The target is a bacterial 5'-nucleotidase.

Target sequence: MIICSDVDGVILNYIQGFIDFTRDEDIDYQYNPENYGVITGIENAENLRKRFHAKDYLRQLQYYEGALEVLNRLVEKDEVHLVTAIQPECSEMRAENLTALNYTSLQCVGDAAKERVIIEEVVPDVMIEDRPELIKAFHGAGIPVFYPDWHPYTRGMEAFGTSFSHWNQIPELFQRMEA

Starting minibinder sequence: SEEMIRAIAKKLLERARELVAKAREKAKRHPRARSLVEKLEWYLENAPEPDVEEGQIIGRLMIQIKLLLR

Computed backbone of the complex, before any changes:
């Protein structure tokens, strides 16, 4: 089976990394979990994100619980392709952060190319994704989607995919899909 | 977006046709796989522009066939 997964918000806690950055820099920041993305309502939001990416936080983001163990088990039998919207310039830092994960491939392609790379290069049997727009798109095209329920912004995606609250649920959920 | 959904669906149908072509011979000796391949062939003939529900059935059939015949 060919598995494609997003990284940020799914495998790695990008949100907490950004929060830590704003605290370390004494930036007055309040994360809004109702919206996809970390930068909502902030003046000069793109500049702030560029400053974050210029630091070392992307080398040491925390894994969501169970992600590493489950994905390393899955890759023993299946292909695990990681495609992320993070900019290509961040590829070295992202690969360093993911050293312990035995993925089949990692592609840091920027937001604009992510969908094209998934559609044209990976062509997955199943997608793991937290972005509501992409959950809906892959479901509409007939690709089964699994999404984390630990983000308020994924609330309401029940019609488009299968939620999971912990990575350890994924092997059983995949078995049910296979039956 | 609607354009993105169509692009994904088109690729899914291309993959489904390839799978049927590869799987026909192996499926002859595998009654469950043969049944699934025949069902997928029916959708390819009768739903060349599948709606969402049809696309989901096609995608699920492809996964089941691949796993039975690996």
């Amino acid at each position: 089976m060919i598995i494609c997964s997003d990284v940020d918000g799914v495998i790695l806690n990008y949100i907490q990394g950004f929060i830590d950055f704003t605290r370390d820099e004494d930036i007055d920041y309040q994360y809004n979990p109702e919206n996809y993305g970390v930068i909502t309502g902030i003046e000069n939001a793109e500049n702030l994100r560029k400053r974050f990416h210029a630091k070392d936080y992307l080398r040491q983001l925390q894994y969501y619980e169970g992600a590493l163990e489950v994905l390393n088990r899955l890759v023993e039998k299946d292909e695990v392709h990681l495609v992320t919207a993070i900019q290509p310039e961040c590829s070295e830092m992202r690969a360093e952060n993911l050293t312990a994960l035995n993925y089949t491939s990692l592609q840091c392609v920027g937001d604009a190319a992510k969908e094209r790379v998934i559609i044209e290069e990976v062509v997955p049997d199943v997608m793991i994704e937290d972005r509501p727009e992409l959950i809906k798109a892959f479901h509409g095209a007939g690709i089964p989607v699994f999404y984390p329920d630990w983000h308020p912004y994924t609330r309401g995606m029940e019609a488009f995919g299968t939620s999971f609250s912990h990575w350890n649920q994924i092997p059983e959920l995949f078995q049910r899909m296979e039956a | 977006s609607e354009e993105m959904i169509r692009a994904i669906a088109k690729k899914l149908l291309e993959r489904a046709r390839e799978l049927v072509a590869k799987a026909r011979e192996k499926a002859k000796r595998h009654p469950r796989a043969r049944s699934l391949v025949e069902k997928l062939e029916w959708y390819l003939e009768n739903a060349p522009e599948p709606d969402v529900e049809e696309g989901q059935i096609i995608g699920r059939l492809m996964i089941q066939i691949k796993l039975l015949l690996r």

All structures and binding outcomes described here are computed predictions, not measurements.

The first step changes the binder by R15L and is predicted to be deleterious relative to the starting design, which remains the baseline. R15, in helix 1, lies against the target's V123. Leucine might seem a natural partner for valine, but the variant cannot be placed reliably on the target, so its contacts offer no explanation.

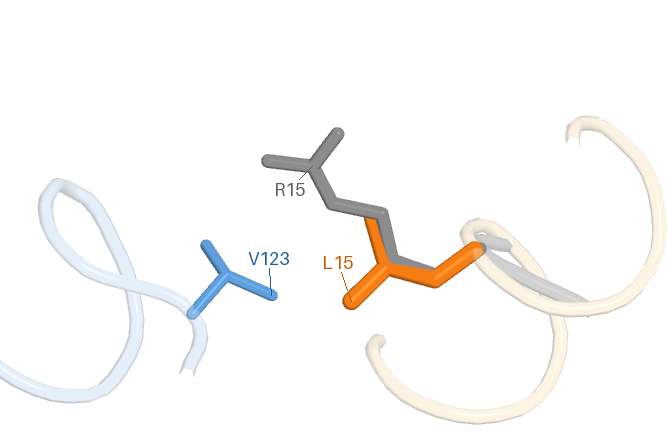
R15L is overlaid on the earlier pose beside target V123, with the old side chain gray, the new one orange and target residues blue. Each close-up shows one of several predicted models, with close polar atoms joined by dashes; the description keeps to bonds found in a majority of the models.

G59K, in helix 3, is inferior by the score and is set aside. The glycine only grazes the target's G142, and the lysine variant has no dependable binding mode. A long, charged side chain may be hard to accommodate so near this target loop.

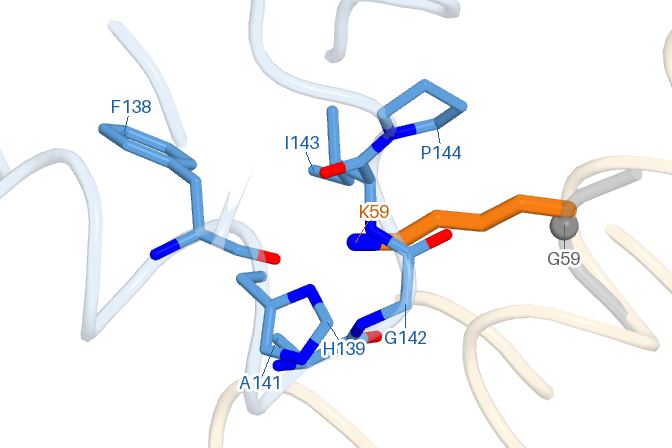
G59K is overlaid on the earlier pose near target F138, H139 and A141 to P144.

The next change, V52Y, is predicted to be deleterious. In the baseline, V52 of helix 3 rests on the target's G140. With tyrosine the modelled arrangement is uncertain, possibly because the ring needs more room than the valine does.

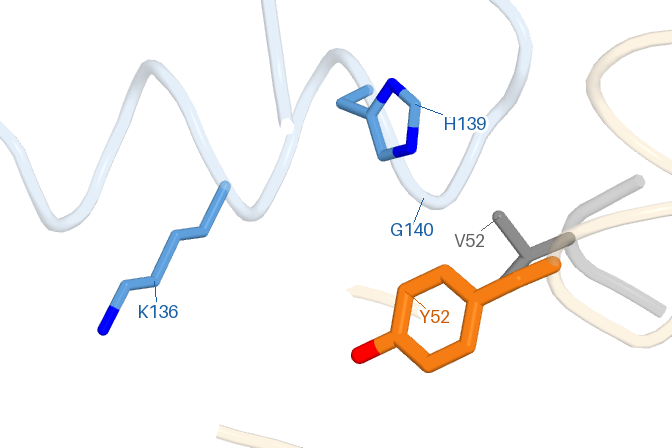
V52Y is shown with target K136, H139 and G140.

With Q56R, the design is inferior by the score. The helix 3 glutamine lies against target H139 and G142 and hydrogen-bonds to H139, including its backbone. No trustworthy complex emerges for arginine, whose positive charge may suit this spot poorly.

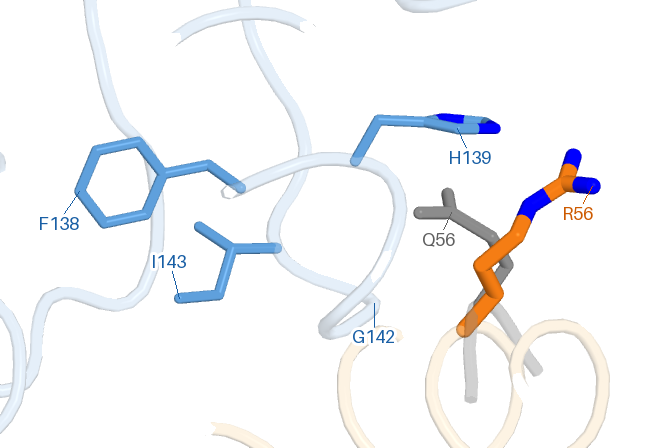
Q56R is shown with target F138, H139, G142 and I143.

Q64F is predicted to be deleterious, leaving the starting design as the baseline. Q64, in helix 3, makes only marginal contact with A179, the target's C-terminal residue. The variant's placement is unresolved, though a polar side chain plausibly suits a chain end better than a phenyl ring does.

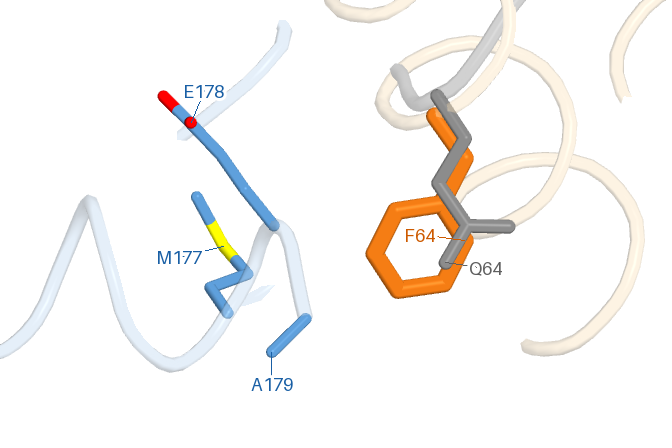
Q64F is shown with target M177, E178 and A179.

G55R is far superior by the score and becomes the baseline. Where the helix 3 glycine scarcely reached target G142, arginine hydrogen-bonds to the backbone of target G140 and lies against A141. Binder K11 loses its contact with target V123, as does binder V52 with target G140. Backbone carbonyls at the end of a helix often lack partners, so the arginine probably anchors the binder by capping this target helix.

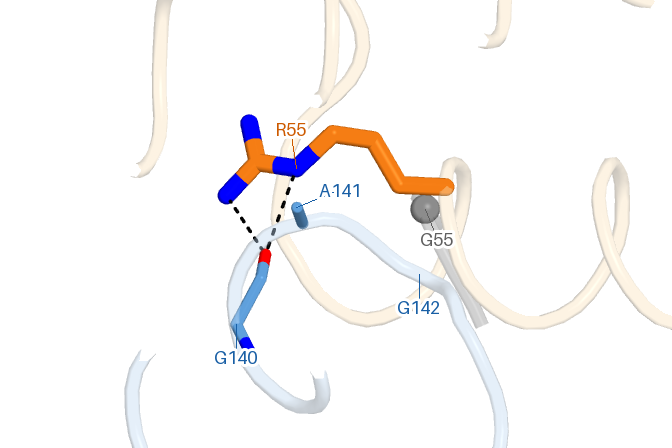
G55R is shown with target G140, A141 and G142.

Added to that design, L67A is predicted to be beneficial and is kept. Alanine preserves the leucine's contact with target E178, which binder I63 now touches too. Binder R32 and R60 gain hydrogen bonds to the backbones of target A179 and R176, respectively. The smaller side chain may let helix 3 settle closer to the target's C-terminal segment.

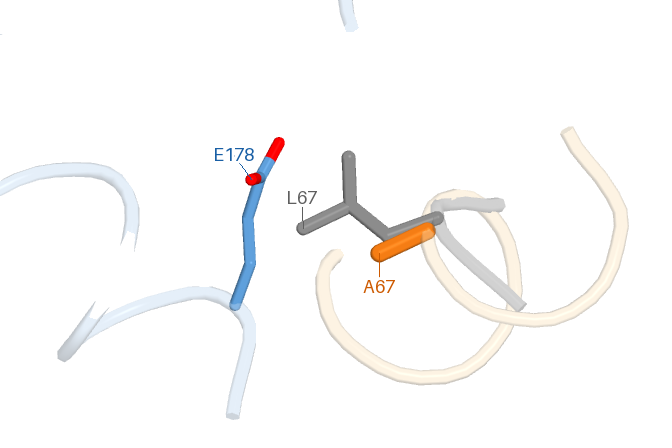
L67A is shown with target E178.

The step to A9G gives a design that is inferior by the score, so alanine stays. Its methyl group sits on the target's A141, which glycine hardly reaches, and the hydrogen bond from binder R32 to target A179 also disappears. Lost packing is a likely cause, and glycine's flexibility may also weaken helix 1.

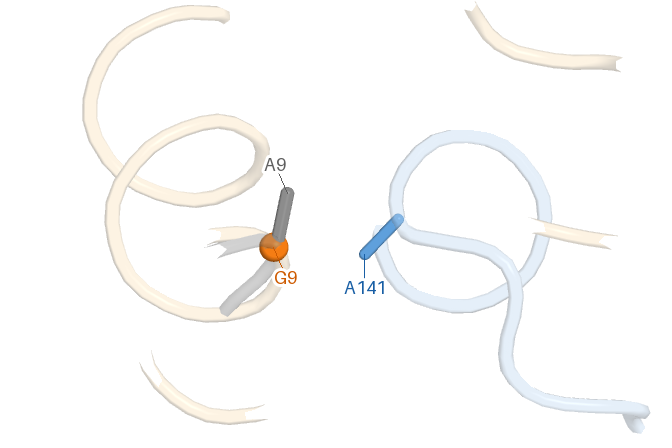
A9G is shown with target A141.

I8Y is superior by the score and joins G55R and L67A in the baseline. Isoleucine occupies a hydrophobic patch formed by target I119, F138, A141 and I143. Tyrosine exchanges F138 for V123 and retains the rest. Nearby, binder M4 leaves target L134 and A137 for R116, I119 and E120, while binder I5 loses target A137. The larger ring appears to shift helix 1 toward the target helix bearing I119, and the gain may come from this rearrangement as a whole.

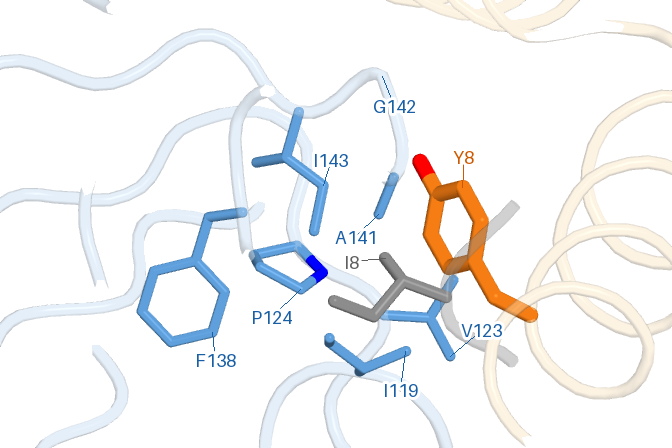
I8Y is shown with target residues including I119, V123, F138, A141 and I143.

A7H is predicted to be neutral and is not adopted. Both alanine and histidine at this helix 1 position touch the target's E120, and the imidazole ring finds no additional partner.

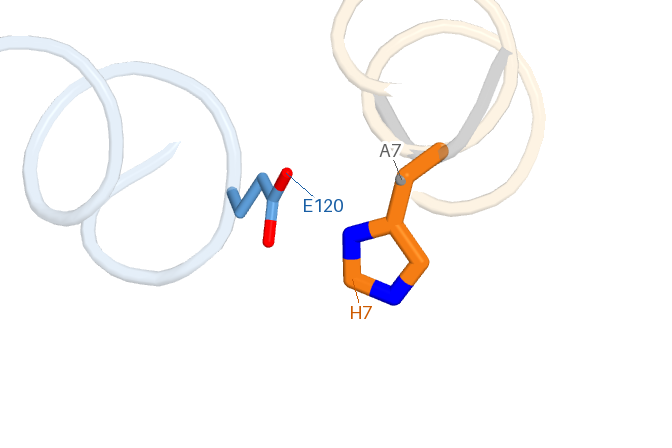
A7H is shown with target E120.

By the score, I63N is inferior, and isoleucine is retained. From helix 3, I63 fits against target D125, M177 and E178, whereas asparagine meets target M1 and D125. Binder R60 also loses its packing and hydrogen bond with target M177, and binder R15 its bond to the backbone of target E121. A nonpolar side chain here probably helps seat the helix against the target's M177.

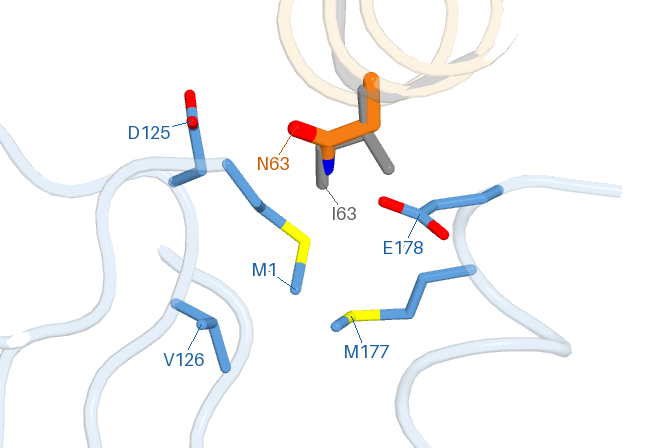
I63N is shown with target M1, D125, V126, M177 and E178.

R60V leaves the score about level, and the baseline stands. The arginine hydrogen-bonds to the backbones of target R176 and M177 and leans on M177, which valine merely brushes. Binder V52 regains target G140, while binder R15 loses its bond to target E121. Either the arginine's bonds contribute little or the restored packing offsets their loss.

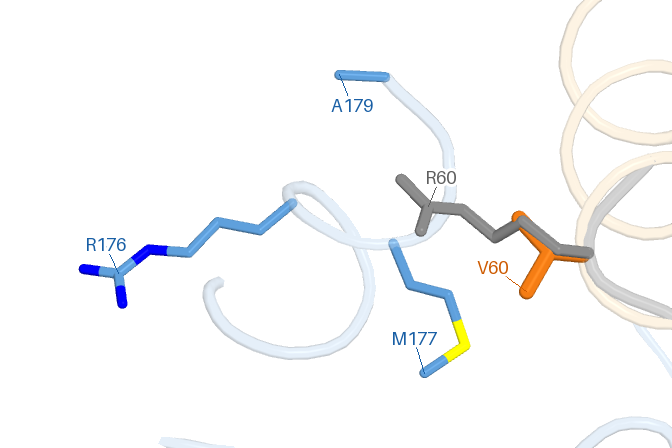
R60V is shown with target R176, M177 and A179.

For Q56F the prediction is neutral, so glutamine remains. In this baseline Q56 touches only target G142, while phenylalanine spreads across H139, G142, I143 and P144. Binder R32 recovers its bond to target A179 and binder V52 its contact with target G140, but binder R15 gives up its bond to target E121. Broader contact thus need not improve predicted binding.

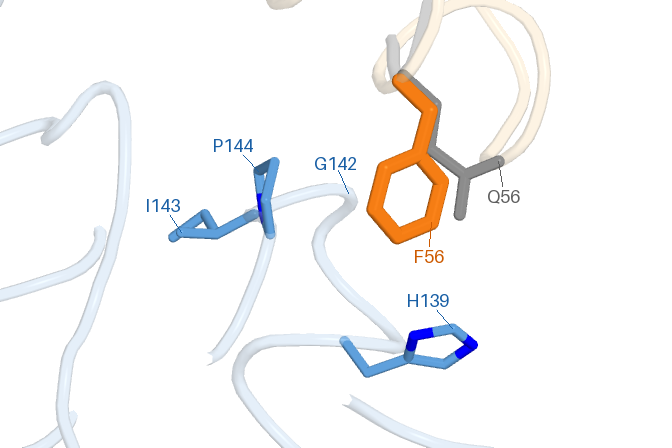
Q56F is shown with target H139, G142, I143 and P144.

R15N is roughly equivalent by the score and is not carried forward. The arginine now hydrogen-bonds to the backbones of target E121, V122 and V123, besides resting on V123. Asparagine only skims V123, and binder R70 gains a contact with target K77. The arginine's bonds seem dispensable here. The contrast with R15L could reflect either asparagine's polarity or a more tolerant baseline.

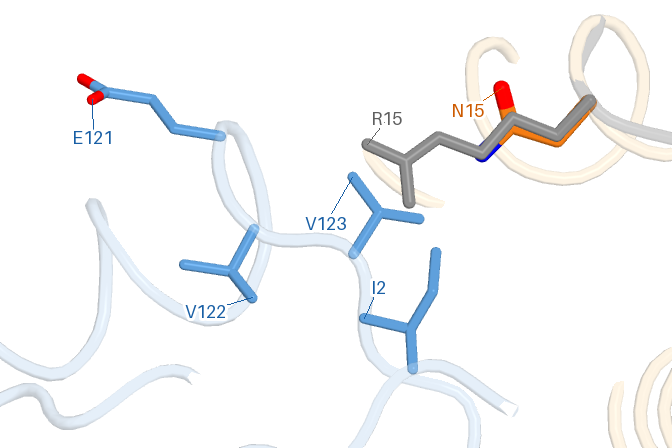
R15N is shown with target I2, E121, V122 and V123.

R60M is predicted to be neutral, and the baseline is unchanged. Methionine keeps the packing against target M177 without the arginine's backbone hydrogen bonds. As with R60V, binder V52 regains target G140 and binder R15 loses its bond to target E121, again suggesting that this position can do without a charge.

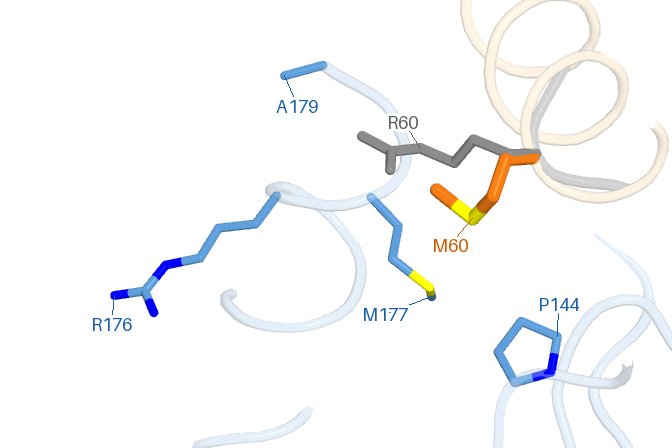
R60M is shown with target P144, R176, M177 and A179.

The best design in the series is I8Y/G55R/L67A. It is far superior to the start by the score, and its interface is predicted with confidence.

Final sequence: SEEMIRAYAKKLLERARELVAKAREKAKRHPRARSLVEKLEWYLENAPEPDVEERQIIGRLMIQIKALLR

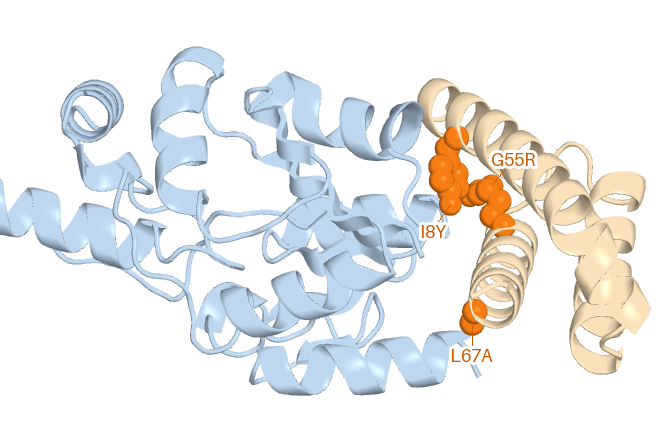
The final complex is shown with the target pale blue, the binder pale orange and the I8Y/G55R/L67A side chains as orange spheres.

The predictions favor a binder that combines hydrogen bonds to the target's backbone with well-sized packing residues. Arginine at binder position 55 gives the largest gain, and in the final design it bonds to the backbone of target G140 and A141. In helix 1, tyrosine is preferred to isoleucine at position 8, over target I119, V123, A141 and I143, and alanine to glycine at position 9. In helix 3, nonpolar I63 and small A67 suit the target's C-terminal segment. Binder K66 forms a salt bridge with target D125, as does binder R70 with target D78 and E178, although neither position is varied.

Binder positions 7, 15, 56 and 60 tolerate the changes tried in the final background, even when contacts are gained or lost. The predictions disfavor A9G and I63N. They also disfavor R15L, V52Y, Q56R, G59K and Q64F, with the caution that these changes are assessed only in the starting design.